The target is a DUF3052 domain-containing protein from Actinomycetes, possibly a single domain of it: MVQEIGYDDDVDQELRESIEEVVGSELVDEDYDDVADAVVLWFRDDDGDLTDVLVDATTYIEEGGSILLLTPKTGRDGYVEPSDISEAATTAGLSASKSVSVGKDWSGSRLVTPKAAKSKK

The starting binder is a nanobody: QVQLVESGGGLVQAGGSLRLSCAASRSDLFLFLMGWYRQAPGKQRELVADITFVGSTDYADSVKGRFTIARDNAKNTAYLQMNSLKPEDTAVYYCNALAIGPDAEDLWGQGTQVTVSS

The predicted pose of the binder on its target:
Amino acid sequence: MVQEIGYDDDVDQELRESIEEVVGSELVDEDYDDVADAVVLWFRDDDGDLTDVLVDATTYIEEGGSILLLTPKTGRDGYVEPSDISEAATTAGLSASKSVSVGKDWSGSRLVTPKAAKSKK
Amino acid sequence: QVQLVESGGGLVQAGGSLRLSCAASRSDLFLFLMGWYRQAPGKQRELVADITFVGSTDYADSVKGRFTIARDNAKNTAYLQMNSLKPEDTAVYYCNALAIGPDAEDLWGQGTQVTVSS
């Protein structure tokens, strides 16, 4: 199951539908009351504190699950600096991938919990 | 367990071409980014090229104009066309994907050797 958080009228519908088609199920909304395998999180800078949102999102995923953090591209309202993503992820106990273009209007970064044991080389 | 299946490596003379393929063995993972990194002996792993689900590409400066990345989203497969190969392209090439879906933690291929002889 993949849970979607932060849905609004600015989301990339083609991306959402592509995720659903590949995963084989509709994205579950915030009413889903069980843990998910992953979270798709649409976040704009004015949605609040990214660290708090990420800490909350980790409560929705199974251990070893992942968050796809989606943020507006450079030059758009709600743009989030990559350094702020990295800082918020670290504070929330997550490792973030680089931000990459995932559509016309959105960048994506994959955030995961670090391995419980010492980091692999 | 998620696996990326790599193919297409080998030995080639300088100026030659190779095409690498990387296919996800699972169909229930959304691969929003696919790409290749390479690692030569004694060097750090470096990005070669990647491509997003929507076709936006990024290339290392050292390969721009010579390498082309593409993907077939219906097959969860990416391709790296490597033209005008140079001895400095010799490395193990690792497919990587950033995936969303069940148990999608570590999406790396086993690596394929590319050797370019002068």

Numbering runs sequentially along each chain, without an antibody scheme. All structures and effects on binding here are computed, and none has been checked by experiment.

The target site includes a helix bearing Leu15, Ser18, Ile19 and Val22, and strands bearing Leu68 and Arg110, beside a stretch running from Lys98 to Val102. The binder's CDR1 rests on the helix and strands, CDR2 lies mainly along that stretch, and CDR3 passes over Arg110 toward Asp37.

## Trial 1: position 101

What does leucine in place of Gly101 do in the binder's CDR3?

Result: It is predicted to be tolerated, and the starting design remains the running best. Glycine only brushes target Asp37 and Ala38, and leucine finds no lasting partner. The binder shifts, its Phe32 leaving target Val100 and Val102 for the helix, with no net benefit.

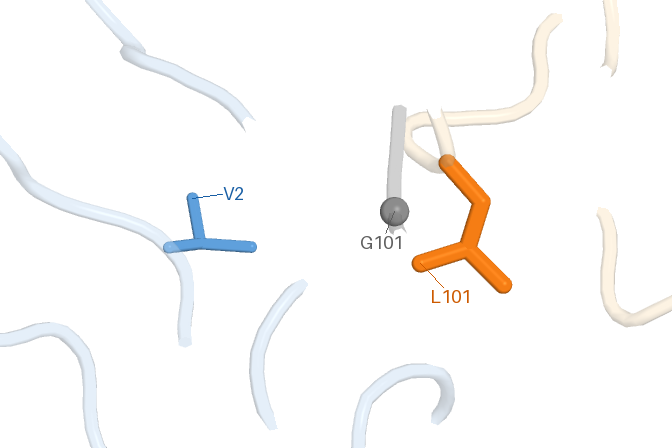
Leucine in place of Gly101 near target Val2, with the old side chain gray, the new one orange and target residues blue, as in all close-ups. Dashes in these pictures mark polar contacts in a single prediction; the description keeps to bonds found in a majority of the models.

## Trial 2: position 33

How does CDR1 respond to glutamate in place of Leu33?

Result: The substitution is predicted to be damaging and is dropped. Leucine packs against target Val100, whereas glutamate merely grazes it and target Lys98. A nonpolar contact seems to be surrendered without a salt bridge in return.

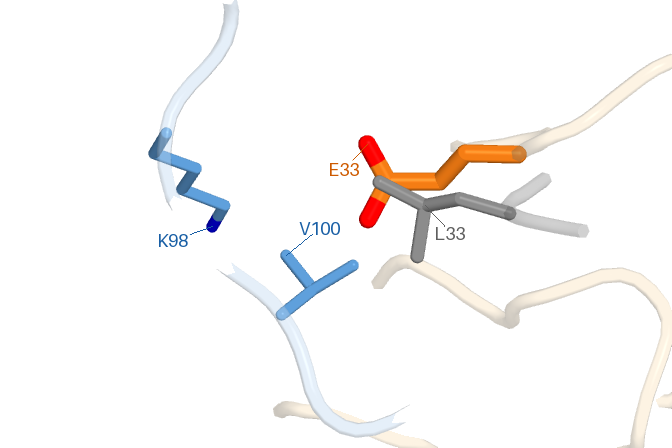
Glutamate in place of Leu33, with target Lys98 and Val100.

## Trial 3: positions 53 and 56

What follows from tyrosine in place of Phe53 together with asparagine in place of Ser56, both in CDR2?

Result: The pair is predicted to be damaging and is set aside. Tyrosine keeps phenylalanine's contact with target Ser18, adds a backbone hydrogen bond there and reaches Glu21 and Val22. Asparagine trades serine's faint contact with target Ser101 for a hydrogen bond to Glu14. However, the binder shifts, and its Phe32 leaves target Val100 and Val102. Neither substitution can be blamed individually.

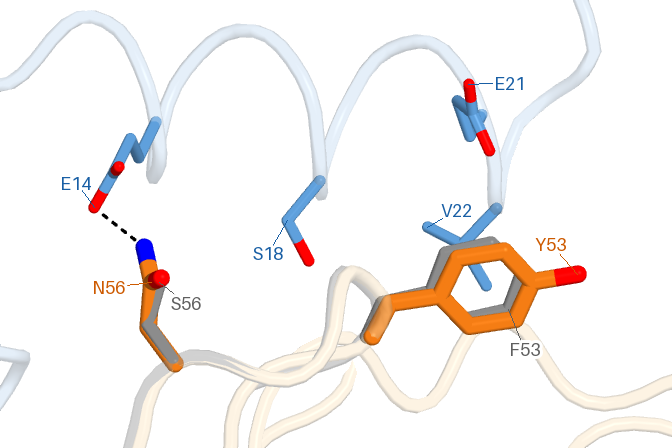
Tyrosine in place of Phe53 and asparagine in place of Ser56, with target Glu14, Ser18, Glu21 and Val22, the old binder overlaid on the new pose.

## Trial 4: position 30

What about isoleucine in place of Phe30 in CDR1?

Result: Isoleucine is predicted to be tolerated, though it is not adopted. The ring spans target Leu15, Ser18, Ile19 and Val22, while isoleucine covers Val22 and Val23. A smaller hydrophobic group apparently serves this helix about as well.

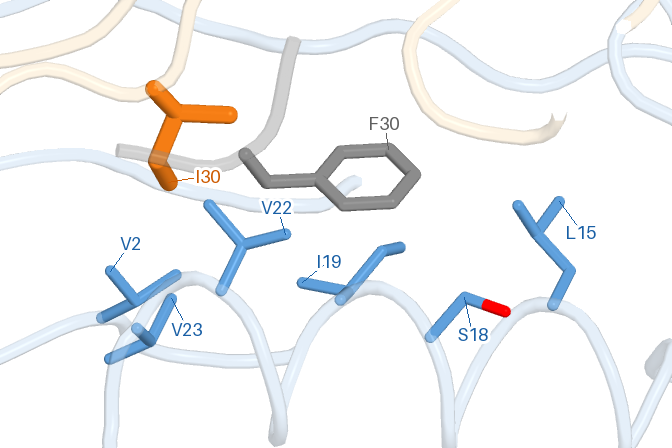
Isoleucine in place of Phe30, with target Val2, Leu15, Ser18, Ile19, Val22 and Val23.

## Trial 5: position 104

How does valine in place of Ala104 fare in CDR3?

Result: It is predicted to be tolerated, leaving the running best unchanged. Both residues hydrogen-bond to target Arg110 through their backbone, so valine's extra carbons add no evident contact.

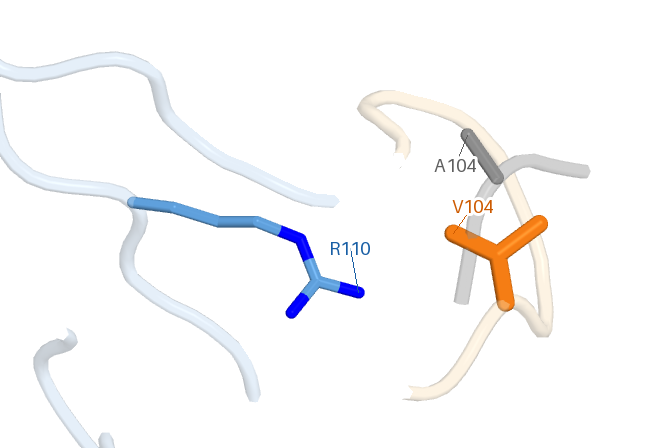
Valine in place of Ala104, with target Arg110.

## Trial 6: position 105

Next door, what is the effect of histidine in place of Glu105?

Result: This substitution is predicted to be tolerated but is not kept. Glutamate's backbone hydrogen bond to target Arg110 fades to a glancing contact, suggesting that neither this bond nor the negative charge is essential.

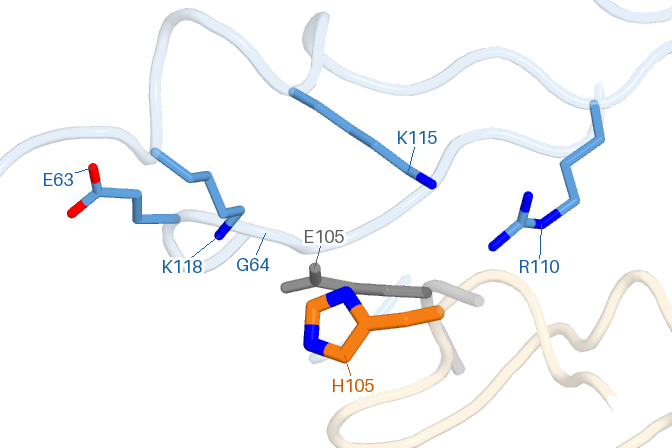
Histidine in place of Glu105, with target Glu63, Gly64, Arg110, Lys115 and Lys118.

## Trial 7: position 53

What happens with asparagine in place of Phe53?

Result: The change is predicted to be tolerated, and the starting design stays. Packing on target Ser18 gives way to packing on Val102 and a hydrogen bond to its backbone. The binder's Ile100 also gains target Ala38 and Ser66. These contacts may offset the missing ring.

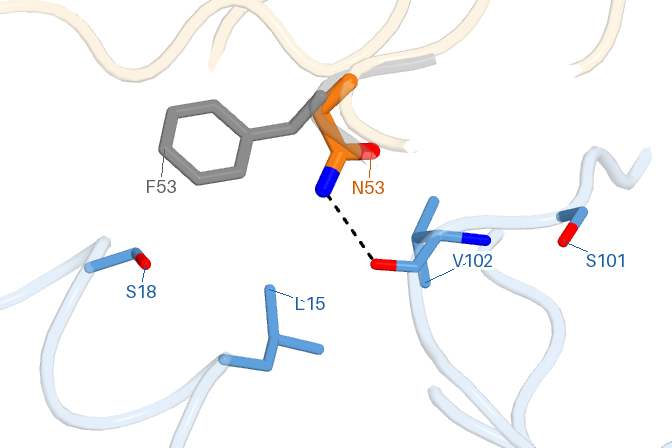
Asparagine in place of Phe53, with target Leu15, Ser18, Ser101 and Val102.

## Trial 8: position 100

How does CDR3 take glutamate in place of Ile100?

Result: It is predicted to be severely damaging and is discarded. Isoleucine rests on target Leu68; with glutamate, the binder cannot be placed reliably. Pressing a charge against a nonpolar surface, away from water, is a plausible cause.

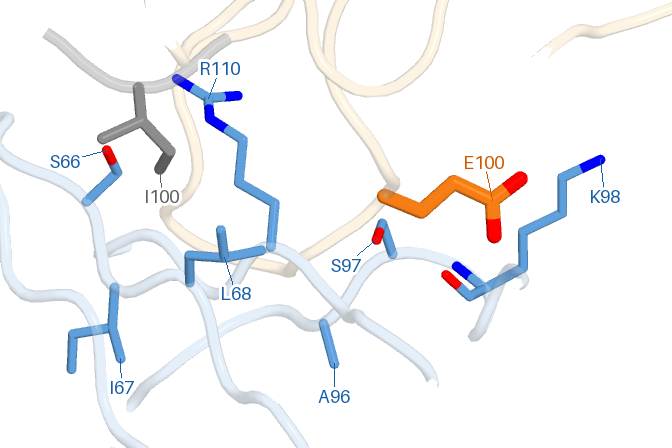
Glutamate in place of Ile100, overlaid on the earlier pose, with target Ser66, Ile67, Leu68, Ala96, Ser97, Lys98 and Arg110.

## Trial 9: position 32

What comes of arginine in place of Phe32 in CDR1?

Result: Arginine is predicted to be severely damaging, so phenylalanine stays. The ring nestles among target Leu68, Val100, Val102, Gly108 and Arg110, while the variant has no convincing binding arrangement. A positive charge probably suits neither the hydrophobic residues nor the target's own arginine.

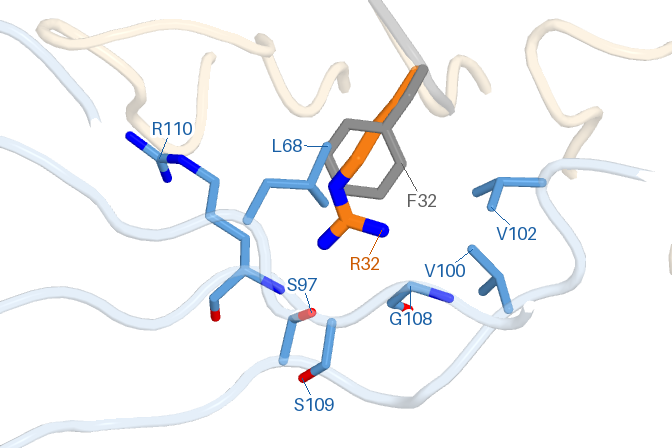
Arginine in place of Phe32, overlaid on the earlier pose, with target Leu68, Ser97, Val100, Val102, Gly108, Ser109 and Arg110.

## Trial 10: position 56

And arginine in place of Ser56 in CDR2?

Result: This is predicted to be damaging and is not retained. Serine lightly touches target Ser101, but the longer arginine brings its charge close to target Lys73, where repulsion is likely.

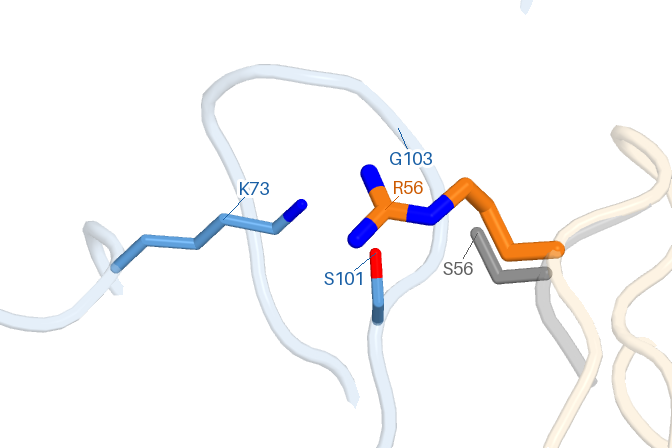
Arginine in place of Ser56, with target Lys73, Ser101 and Gly103.

## Trial 11: positions 52 and 104

What do isoleucine in place of Thr52 in CDR2 and glycine in place of Ala104 in CDR3 do together?

Result: The pair is predicted to be advantageous and becomes the running best. Isoleucine extends threonine's packing on target Val100 to Val102. Glycine exchanges alanine's hydrogen bond to target Arg110 for a backbone-to-backbone bond with Gly64, and the binder's Gly101 makes another with target Ser66. This trial alone cannot divide the credit.

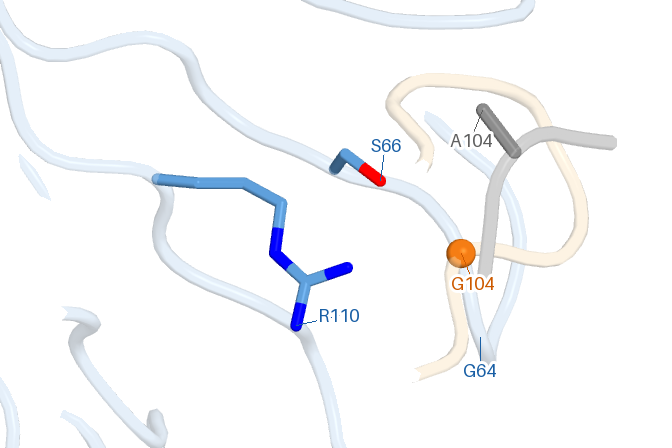
Glycine in place of Ala104, with target Gly64, Ser66 and Arg110.

## Trial 12: position 30

On this background, what does aspartate in place of Phe30 do?

Result: It is predicted to be severely damaging and is dropped. Phenylalanine now contacts target Ile19, Val22, Val23 and Leu68. With aspartate, the binder docks differently, forming salt bridges to target Arg110 and Lys115. These apparently cannot replace the hydrophobic packing that phenylalanine or isoleucine supplies.

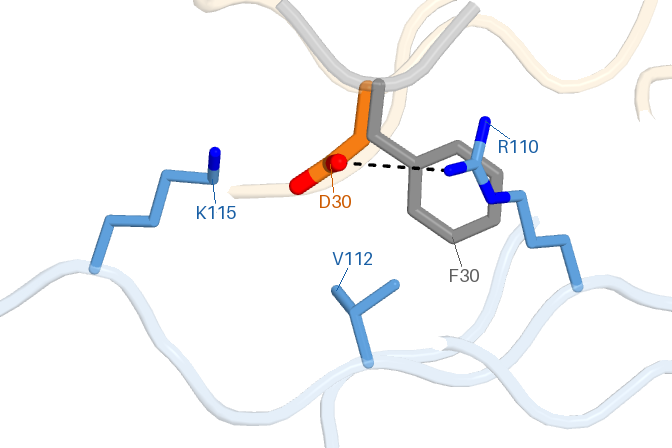
Aspartate in place of Phe30, with target Arg110, Val112 and Lys115, the old binder overlaid on the new pose.

## Trial 13: position 100

How about threonine in place of Ile100?

Result: Threonine is predicted to be severely damaging, so isoleucine remains. Packing on target Ser66, Leu68 and Arg110 dwindles to a light touch on Arg110. The binder moves, and its Asp50 loses a salt bridge to target Lys98. Taken with glutamate, this suggests a need for nonpolar bulk, beyond simply lacking charge.

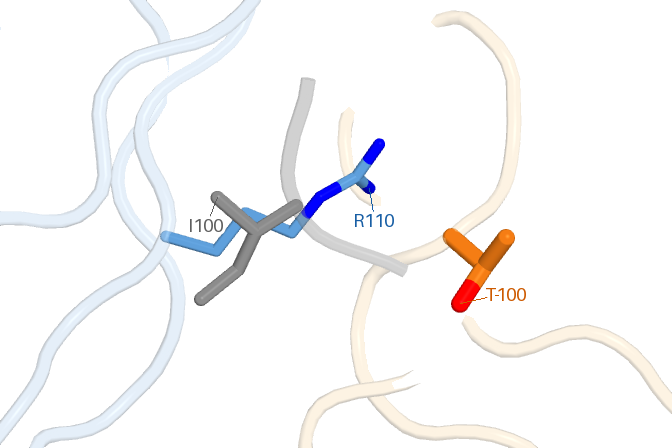
Threonine in place of Ile100, with target Arg110, the old binder overlaid on the new pose.

## Trial 14: position 98

What results from arginine in place of Leu98 in CDR3?

Result: The substitution is predicted to be severely damaging and is discarded. Leucine lies against target Arg110, and with arginine no dependable pose emerges. Swapping that packing for two neighboring positive charges is the likely problem.

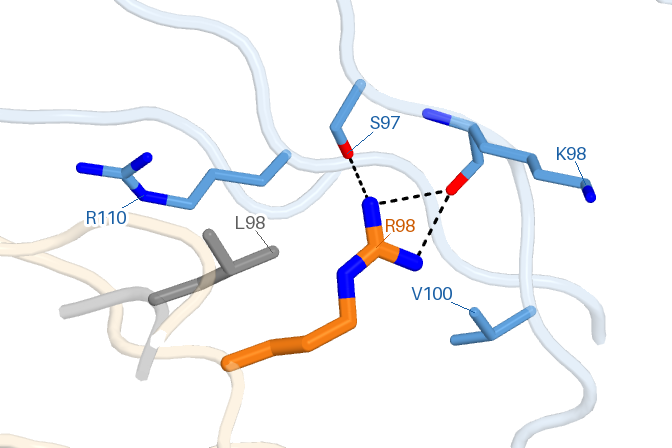
Arginine in place of Leu98, with target Ser97, Lys98, Val100 and Arg110.

## Trial 15: position 52

What does threonine in place of Ile52, restoring the original residue, do?

Result: It is predicted to be advantageous, giving a new running best. Threonine keeps target Val100 and gives up Val102, while the binder's Ser56 gains packing on target Ser101 and a hydrogen bond to its backbone. The smaller residue may let CDR2 settle better. Only Gly104 now differs from the start, so it accounts for the net gain.

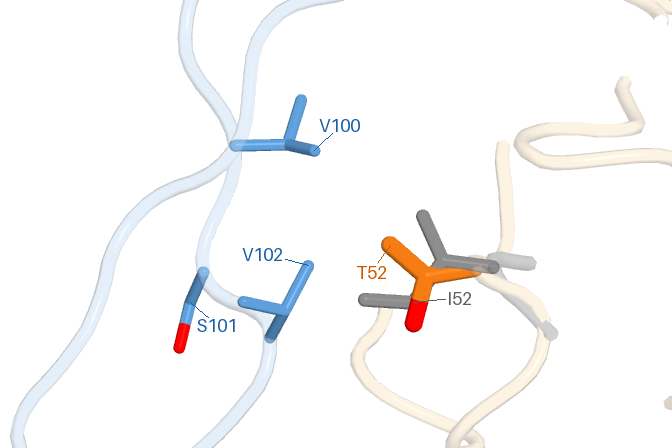
Threonine in place of Ile52, with target Val100, Ser101 and Val102.

## Trial 16: position 105

With Gly104 present, how does histidine in place of Glu105 fare?

Result: Once again it is predicted to be tolerated, without being adopted. Glutamate only skims target Arg110, and histidine leans on Lys115 instead. This position seems to contribute little either way.

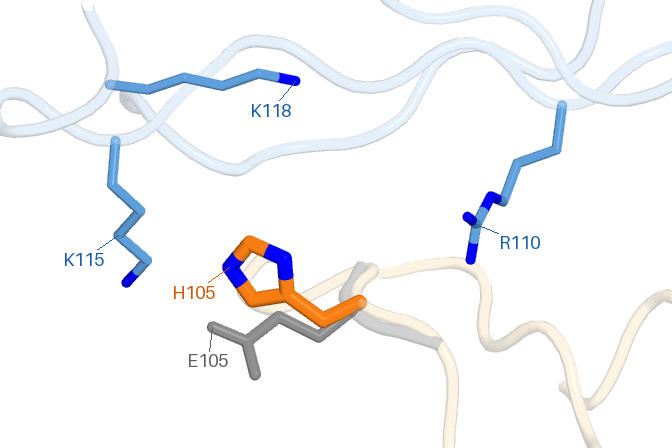
Histidine in place of Glu105, with target Arg110, Lys115 and Lys118.

## Trial 17: position 52

What is the effect of glutamate in place of Thr52?

Result: Glutamate is predicted to be severely damaging, and threonine stays. Packing on target Val100 is replaced by hydrogen bonds to Ser101, and the binder's Phe30, Phe32 and Phe53 each lose a contact, although Phe30 gains others. Threonine and isoleucine both cover Val100, which suggests that hydrogen bonds are poor compensation for that packing.

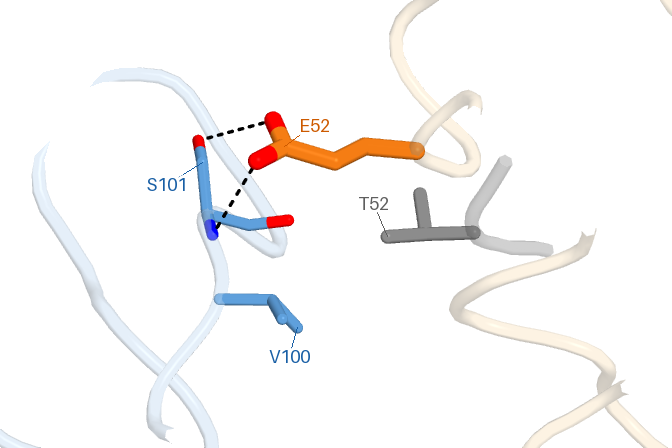
Glutamate in place of Thr52, with target Val100 and Ser101.

## Trial 18: position 104

What happens with isoleucine in place of Gly104?

Result: It is predicted to be damaging, and glycine is retained. Glycine's backbone hydrogen bonds to target Gly64 and Arg110 become faint contacts, and the binder's Gly101 and Pro102 lose their backbone bonds to target Ser66 and Gly65. Since valine and alanine perform alike, the benefit probably comes from having no side chain, letting CDR3 lie against the target's backbone.

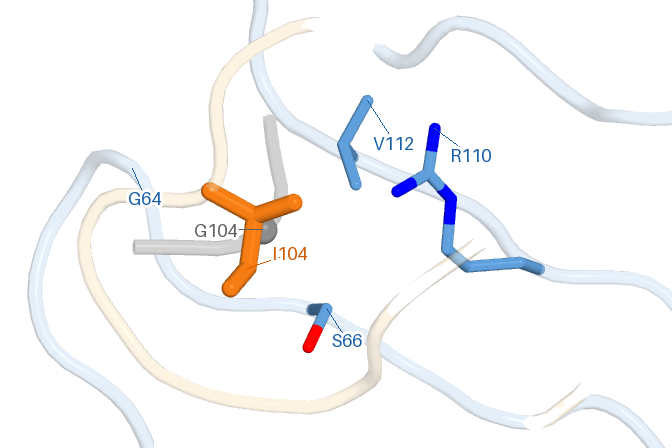
Isoleucine in place of Gly104, with target Gly64, Ser66, Arg110 and Val112.

## The best design

The best design comes from trial 15 and differs from the start only by glycine in place of Ala104: QVQLVESGGGLVQAGGSLRLSCAASRSDLFLFLMGWYRQAPGKQRELVADITFVGSTDYADSVKGRFTIARDNAKNTAYLQMNSLKPEDTAVYYCNALAIGPDGEDLWGQGTQVTVSS

It is predicted to bind better than the starting nanobody, with moderate confidence in the modeled interface.

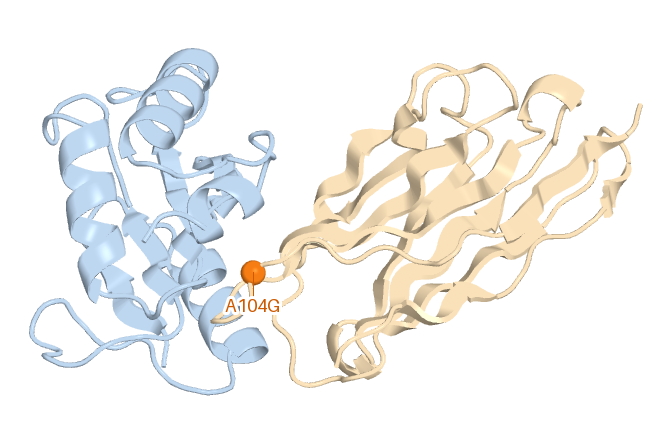
The whole final complex, with the target pale blue, the binder pale orange and the changed position marked by orange spheres.

## What the target wants

The predictions favor a hydrophobic center: phenylalanine or isoleucine at binder position 30 against the helix, Phe32 among target Leu68, Val100 and Val102, and Leu98 and Ile100 against target Arg110. The binder's Leu33 is also worth preserving.

Around that center, they favor Gly104, with CDR3 pairing along the backbone of target Gly64 to Ser66, and compact Thr52 and Ser56 beside target Val100 and Ser101. The binder's Asp50 and Asp58 form salt bridges with target Lys98, and its Asp106 with Arg110, though none is varied here. Position 53 accepts asparagine, and 105 accepts histidine.

The predictions discourage charged or polar replacements in the hydrophobic center, positive charges facing target Arg110 or Lys73, glutamate at binder position 52, and bulk at 104. A new hydrogen bond or salt bridge appears to be a poor trade when it costs the nonpolar packing at the center.